Designing a minibinder for an HMA domain

A histidine set between two cysteines is the most distinctive residue of the site on this target, an HMA domain-containing protein from Pseudomonadota. Every structure here is computed and every outcome is inferred from those structures, with nothing measured.

Target sequence: MSTQQHELQVKGMSCQHCVKGVTRAIQEQDPQAEVQVDLASGRVQARTALPREAVAKAIADEGYEVQA

Starting binder, 93 residues: NNLSPEQQLRLQILQEEQDIPAIKEMQIIGKAEFKARAKAYRADGSAEAKEELPALEKMYKQRRKTDKQNLKDAKVNLKQLRAQLAAVLAAQQ

Backbone model:
Amino acid sequence: MSTQQHELQVKGMSCQHCVKGVTRAIQEQDPQAEVQVDLASGRVQARTALPREAVAKAIADEGYEVQA
Amino acid sequence: NNLSPEQQLRLQILQEEQDIPAIKEMQIIGKAEFKARAKAYRADGSAEAKEELPALEKMYKQRRKTDKQNLKDAKVNLKQLRAQLAAVLAAQQ
Repeated sequence: MSTQQHELQVKGMSCQHCVKGVTRAIQEQDPQAEVQVDLASGRVQARTALPREAVAKAIADEGYEVQA
Repeated sequence: NNLSPEQQLRLQILQEEQDIPAIKEMQIIGKAEFKARAKAYRADGSAEAKEELPALEKMYKQRRKTDKQNLKDAKVNLKQLRAQLAAVLAAQQ
């Protein structure tokens, strides 16, 4: 599998529980995904085999809005 | 790796203590934003607005579920961490 680096701007994350939920949602589809979340900026970085659209959908399915 | 068990528990407690008001604040902000955006879509009435409103409503409904669960988890974790810290401190006496 080839890995890709995605960077997304996400609105609505407020806490470390949000970070864990987003990370888990992505890792359920790609267990090897490396996810970093900056709560202050709302920036999510994911190194994963998933396409960007799948990462965005996993985040949106948690109720957070993917802006970019 | 240099943190003692006590120090690790105190940092985790601090994080949970910060998370609780952060979640509550975002619930307030999120509700206000949803209401304003939903009102704007209803006033717009265009085909695009009619498509976007159900998606916004679905997103906010899931967000409420997520925020409620995160708040519950933070409160449960905080209680458990405080009990663990108390046990560590008692063992040091």

The histidine, target H17, shares a helix with Q16 and C18, just after the loop from G12 to C15. Beside them lies the target stretch from D61 to E65. The binder faces this surface with its helices 1 and 2. Each candidate makes changes to the binder and is compared with the template, the best design so far.

Problem. What follows from changing N to F at position 70 and D to R at position 73, both in helix 2?

Solution. Predicted binding is much weaker. In the template, binder N70 rests against target H17 and hydrogen-bonds to target Y64, while binder D73 only grazes H17. The candidate has no reliable pose. Phenylalanine cannot make that hydrogen bond, a plausible cost, though the long, positive arginine may also contribute.

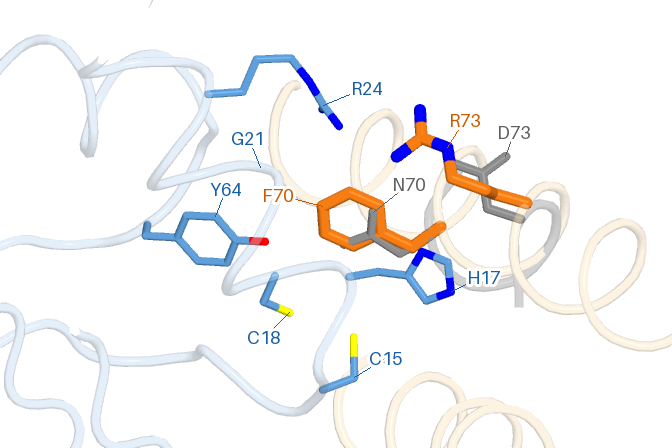
N to F at position 70 and D to R at position 73 near target H17 and Y64, with old side chains gray, new ones orange and target residues blue. In every panel, a dashed line is a polar contact in that particular model; some don't hold up in repeat predictions, and the text doesn't count them.

Problem. How does the binder fare with M to Y at position 59 and N to S at position 70, in helix 2?

Solution. It is predicted to bind far more weakly, and its placement becomes uncertain. Binder M59 lies against target G63 and E65, where a rigid ring may fit poorly. Serine can hydrogen-bond but may be too short to reach target Y64 as N70 does.

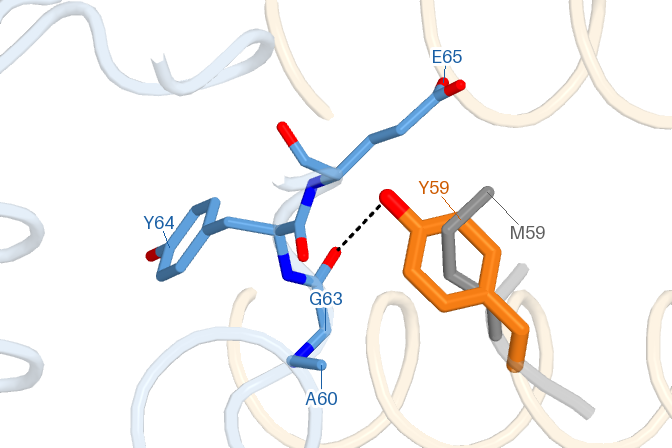
M to Y at position 59, with target G63, Y64 and E65.

Problem. Suppose A goes to K at position 22, in helix 1, and N to D at position 70. What happens?

Solution. Predicted binding weakens sharply, leaving no trustworthy pose. Binder A22 just brushes target S14, and lysine adds length and charge there. Aspartate keeps asparagine's shape but is negative and cannot donate a hydrogen bond, which may not suit the spot by target H17 and Y64.

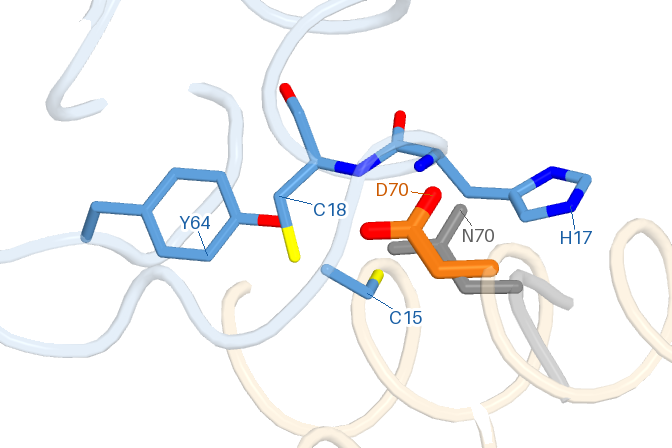
N to D at position 70, overlaid on the template's pose, with target H17 and Y64.

Problem. What comes of I to N at position 23, in helix 1, with D to N at position 73?

Solution. Much weaker binding is predicted. Binder I23 covers target C15, and a polar amide is probably a poor substitute against that sulfur-bearing side chain. Binder D73 hardly meets the target, making it the lesser suspect, but there is no dependable pose to check.

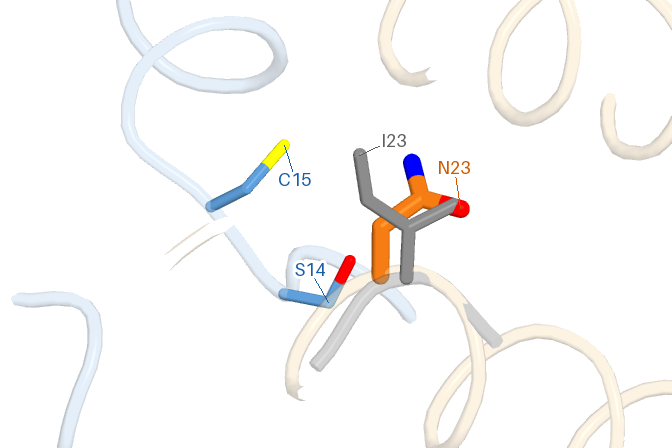
I to N at position 23, overlaid on the template's pose, with target S14 and C15.

Problem. Within helix 2, E becomes K at position 51 and R becomes F at position 63. What is the effect?

Solution. Predicted binding is stronger, and this candidate becomes the template. Binder R63 touches target G12, G63 and Y64, whereas F63 touches just the glycines. Glycine leaves the backbone exposed, so a flat ring may settle well there. Binder N70 also gains contact with target C15, while binder M59 loses target G63. Position 51 makes no lasting contact before or after, though its charge reversal could still matter.

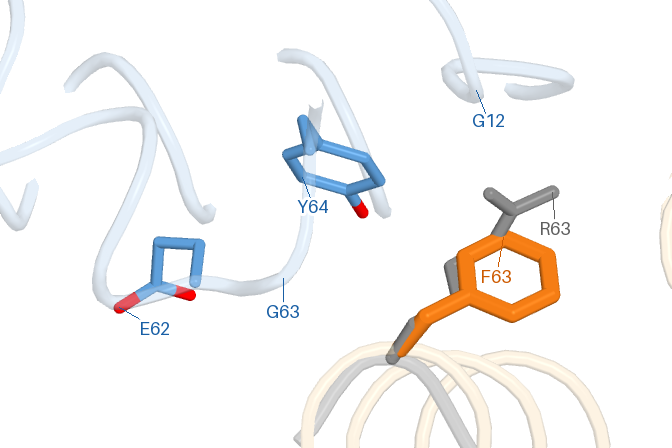
R to F at position 63, with target G12, G63 and Y64.

Problem. What do D to E at position 19 and A to R at position 22 do in helix 1?

Solution. They make predicted binding far weaker, with no settled pose. Binder D19 sits against target C15 and hydrogen-bonds to the backbone of target Q16, a geometry that a longer acid could spoil. Binder A22 now rests on target S14, where arginine may be too large.

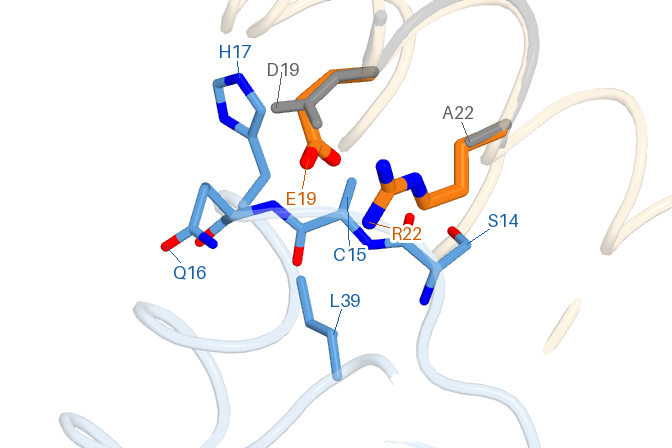
D to E at position 19 and A to R at position 22, overlaid on the template's pose, with target S14, C15 and Q16.

Problem. How does A to Q at position 22, with F to R at position 63, compare?

Solution. Predicted binding is weaker. Binder R63 regains target Y64 and hydrogen-bonds to the backbone of target G12, but binder Q22 only skims target S14, and binder D19 loses its bond to the target Q16 backbone. An added hydrogen bond evidently guarantees nothing. The result fits a preference for the ring, although glutamine may share the blame.

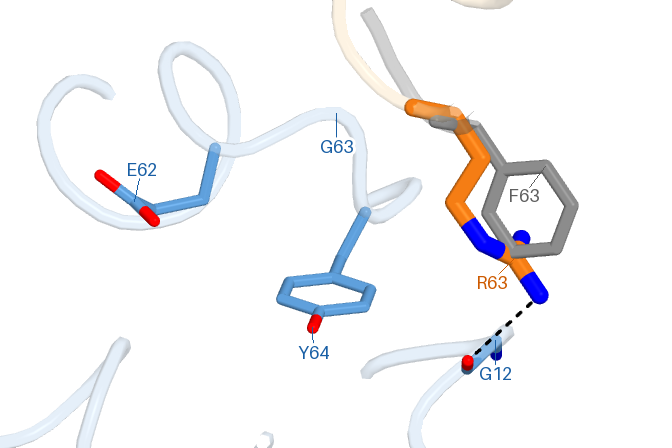
F to R at position 63, with target G12, G63 and Y64.

Problem. Consider M to W at position 26, in helix 1, and F to H at position 63. What results?

Solution. The computed binding is much weaker, and the binder cannot be placed with confidence. Binder M26 lies along target G12 and S14, where tryptophan may crowd the loop. Histidine is smaller and more polar than binder F63 and may cover the target's glycines less well.

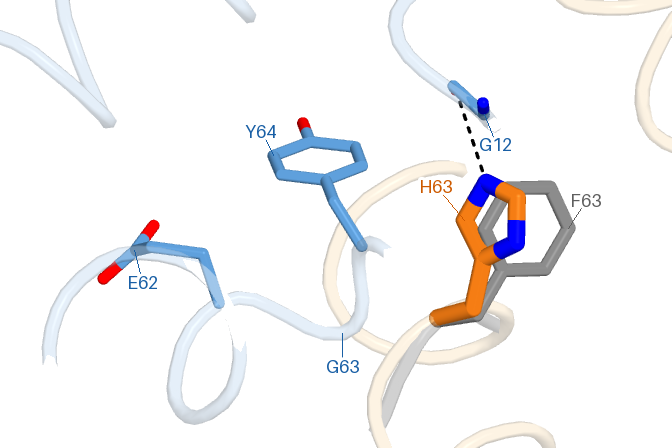
F to H at position 63, with target G12, G63 and Y64.

Problem. What is expected from E to S at position 16, in helix 1, and M to K at position 59?

Solution. A large drop in predicted binding, without a credible pose. Binder E16 hydrogen-bonds to target H17, probably beyond serine's reach. Binder M59 leans on target E65, and although lysine might pair with that acid, any such benefit fails to rescue the candidate.

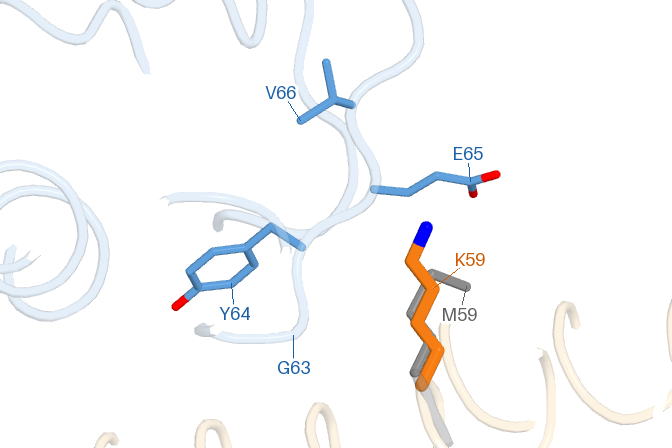
M to K at position 59, overlaid on the template's pose, with target G63, Y64 and E65.

Problem. What happens with I to T at position 29, in helix 1, and N to H at position 70?

Solution. Predicted binding is much stronger, so both changes enter the template. Binder H70 keeps asparagine's contact with target H17 and hydrogen bond to target Y64, trades target C15 for C18, and adds a bond to the H17 backbone. Binder D19 now bonds to that backbone too. Histidine offers a ring with polar nitrogens, which seems to suit this partly polar spot. Position 29 has no steady contact with either side chain, so histidine is the likelier cause, though it is not tested alone.

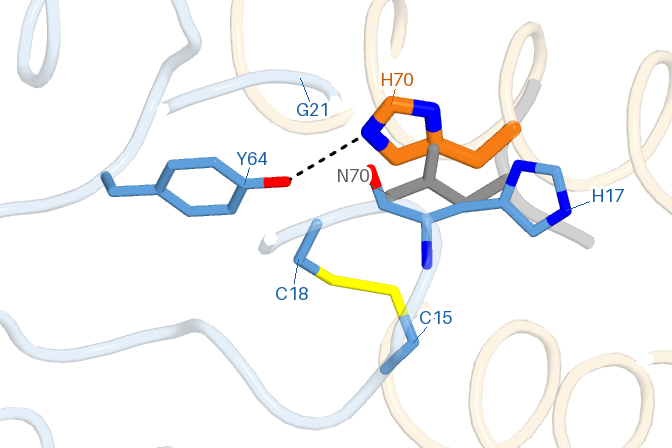
N to H at position 70, with target C15, H17, C18 and Y64.

Problem. In helix 1, D changes to M at position 19 and E to N at position 33. How does this fare?

Solution. Binding is predicted to be far weaker, and no clear pose emerges. Binder D19 hydrogen-bonds to the backbone of target Q16 and H17 at the start of a helix, where exposed amide groups welcome a negative charge. Methionine cannot fill that role. Asparagine also gives up binder E33's salt bridge to target K11, while removing a like charge near target E65.

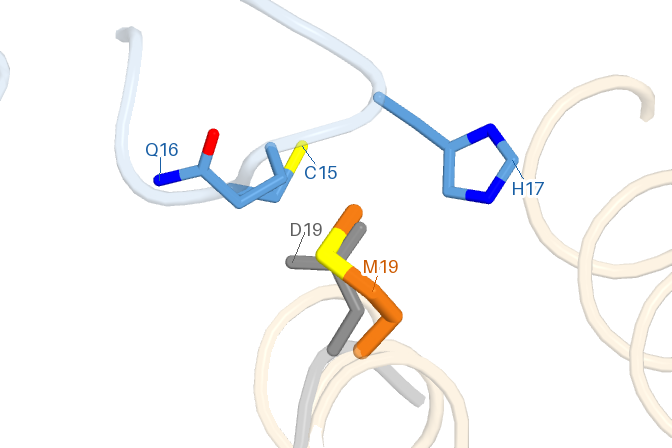
D to M at position 19, overlaid on the template's pose, with target C15, Q16 and H17.

Problem. What about E to R at position 16 with D to I at position 19?

Solution. Predicted binding falls steeply, and the pose is in doubt. Both binder acids hydrogen-bond to target H17 in the template. Isoleucine has no polar group for this, and arginine brings a positive charge toward target K20, so either could be responsible.

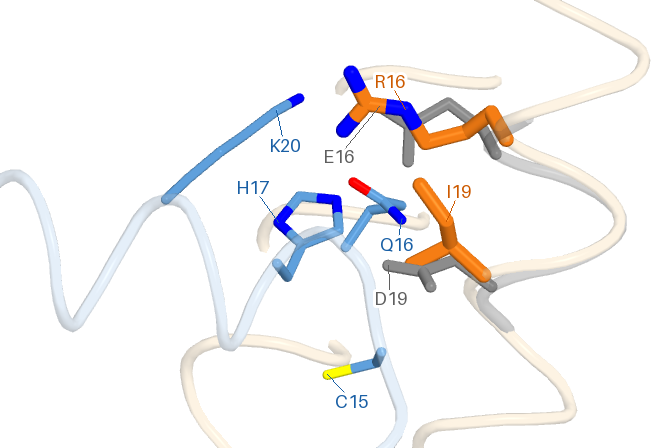
E to R at position 16 and D to I at position 19, overlaid on the template's pose, with target Q16, H17 and K20.

Problem. Helix 2 takes T to N at position 66 and H to F at position 70. What is the outcome?

Solution. The candidate has much weaker predicted binding and no convincing pose. Binder T66 hydrogen-bonds to the backbone of target E62, which asparagine may not reproduce. Phenylalanine keeps a ring but lacks the nitrogens that link binder H70 to target H17 and Y64, suggesting that a ring alone is insufficient.

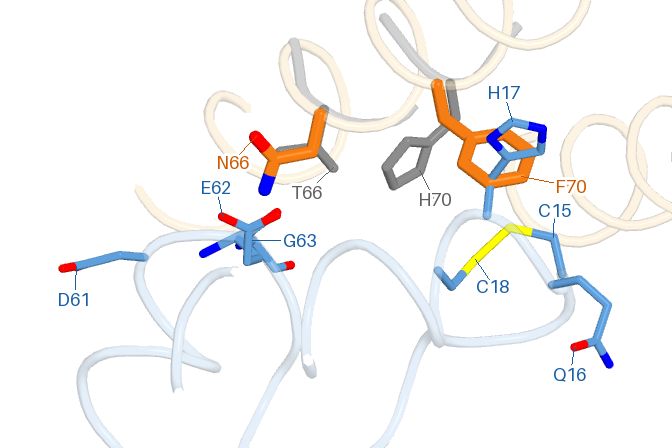
T to N at position 66 and H to F at position 70, overlaid on the template's pose, with target H17, C18 and E62.

Problem. What follows from M to Y at position 26 and A to V at position 74, in helix 2?

Solution. Far weaker binding is predicted, with the docking unresolved. Flexible binder M26 fits against target S14, C15 and C18, and tyrosine, like tryptophan, may be too bulky. Binder A74 touches target H17, possibly leaving little room for branched valine.

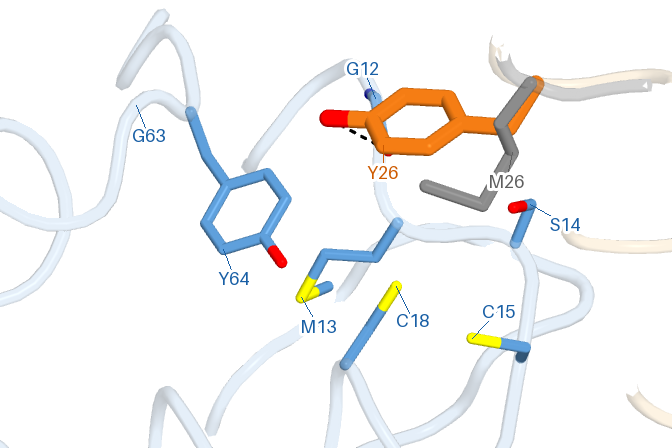
M to Y at position 26, with target S14, C15 and C18.

Problem. How do D to N at position 19 and T to N at position 66 affect the complex?

Solution. Predicted binding becomes much weaker, and no pose can be trusted. Asparagine matches binder D19 in size but lacks its charge, so the start of the target helix may need both. Binder T66's bond to the target E62 backbone is also at stake, which leaves the cause open.

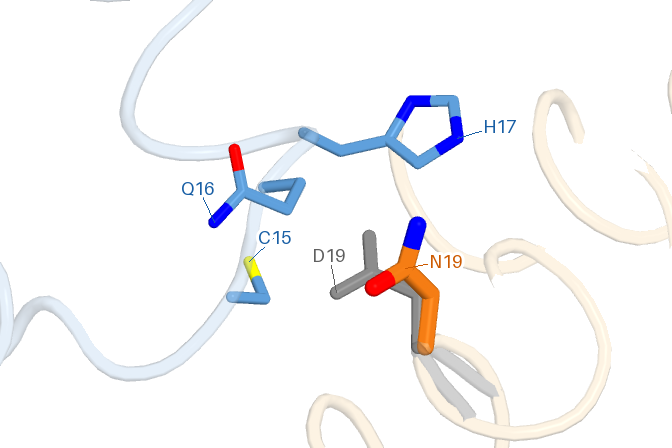
D to N at position 19, overlaid on the template's pose, with target C15, Q16 and H17.

Problem. Take I to V at position 23 and Q to L at position 62, in helix 2. What happens?

Solution. Modelled binding is far weaker, with an uncertain placement. Valine is shorter than binder I23 and may cover target C15 and H17 less fully. Leucine cannot copy binder Q62's hydrogen bond to the target D61 backbone, and it puts a hydrophobic group beside acidic residues.

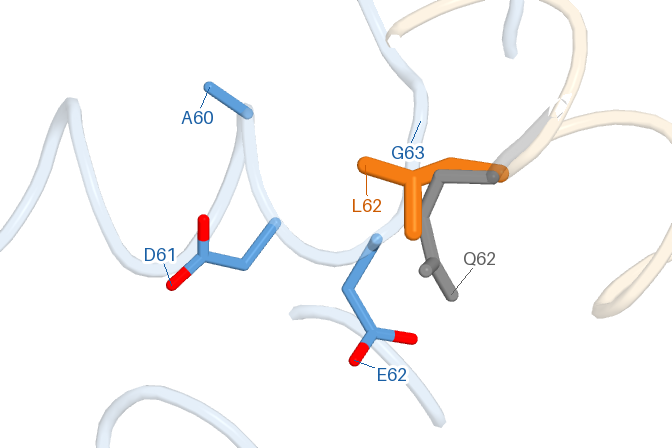
Q to L at position 62, overlaid on the template's pose, with target D61, E62 and G63.

Problem. What comes of F to Y at position 63 and D to L at position 67, both in helix 2?

Solution. Predicted binding is stronger, and the template adopts both. Binder F63 touches target G63 and Y64. Y63 keeps these, reaches target G12 and hydrogen-bonds to its backbone, apparently joining the ring's fit to the bond arginine made. Binder T66 gains contact with target Y64, though binder Q62 and H70 lose their backbone bonds. Position 67 makes no steady contact either way, but leucine might stabilize the helix.

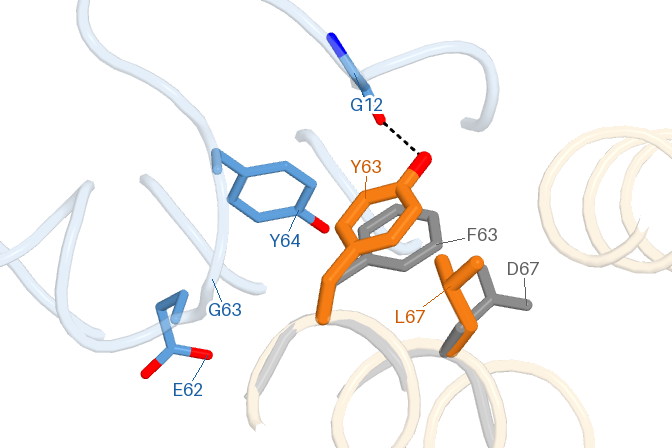
F to Y at position 63 and D to L at position 67, with target G12, G63 and Y64.

Problem. What do D to N at position 73 and A to E at position 74 do?

Solution. They give much weaker predicted binding. Binder N73 grazes target H17 as D73 does. Binder E74 keeps alanine's contact with H17 and adds a hydrogen bond, but binder E16 loses its own bond to H17 and binder D19 loses side-by-side packing with it. The new acid may compete with the existing partners.

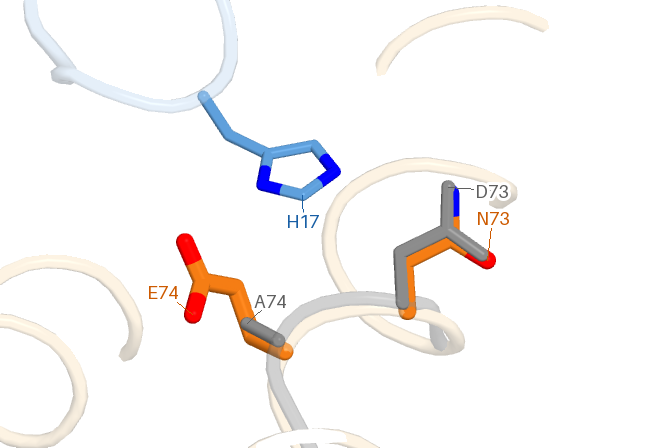
D to N at position 73 and A to E at position 74, with target H17.

The best design overall carries T29, K51, Y63, L67 and H70. Its predicted binding is much stronger than the starting binder's, and its interface is modelled with confidence.

Final sequence: NNLSPEQQLRLQILQEEQDIPAIKEMQITGKAEFKARAKAYRADGSAEAKKELPALEKMYKQYRKTLKQHLKDAKVNLKQLRAQLAAVLAAQQ

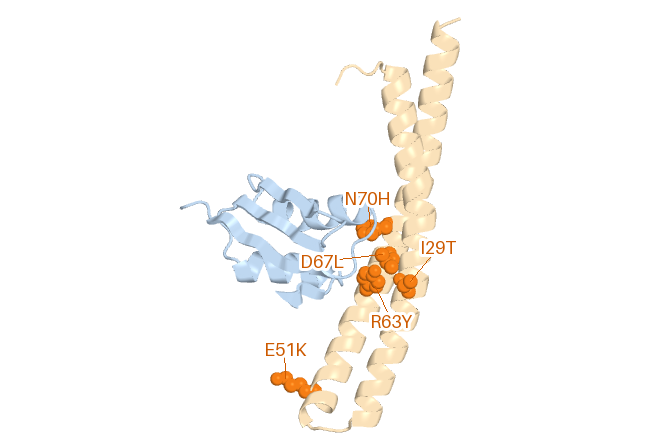
The whole final complex, with the target pale blue, the binder pale orange and side chains that differ from the start as orange spheres.

Because changes come in pairs, the preferences of single positions remain inferences. Around target H17, the predictions favor a short acid at binder position 19 for the exposed backbone, glutamate at 16 reaching H17 and target K20, histidine at 70 bridging to target Y64, and small alanine at 74. Over the target's cysteines they favor binder I23 and flexible M26, with alanine at 22. Against target G12 and G63 they favor a six-membered ring at binder position 63, preferably tyrosine. Binder T66 bonds to the target E62 backbone, binder Q62 and M59 line the same stretch, and binder E33 and R37 pair with target K11 and E65.

The predictions disfavor candidates that lengthen or neutralize binder D19, put bulky rings at 26, enlarge 22 or 74, shrink 23, or place phenylalanine, serine or aspartate at 70. They also caution against adding a hydrogen bond to target H17 at the expense of the partners it already has.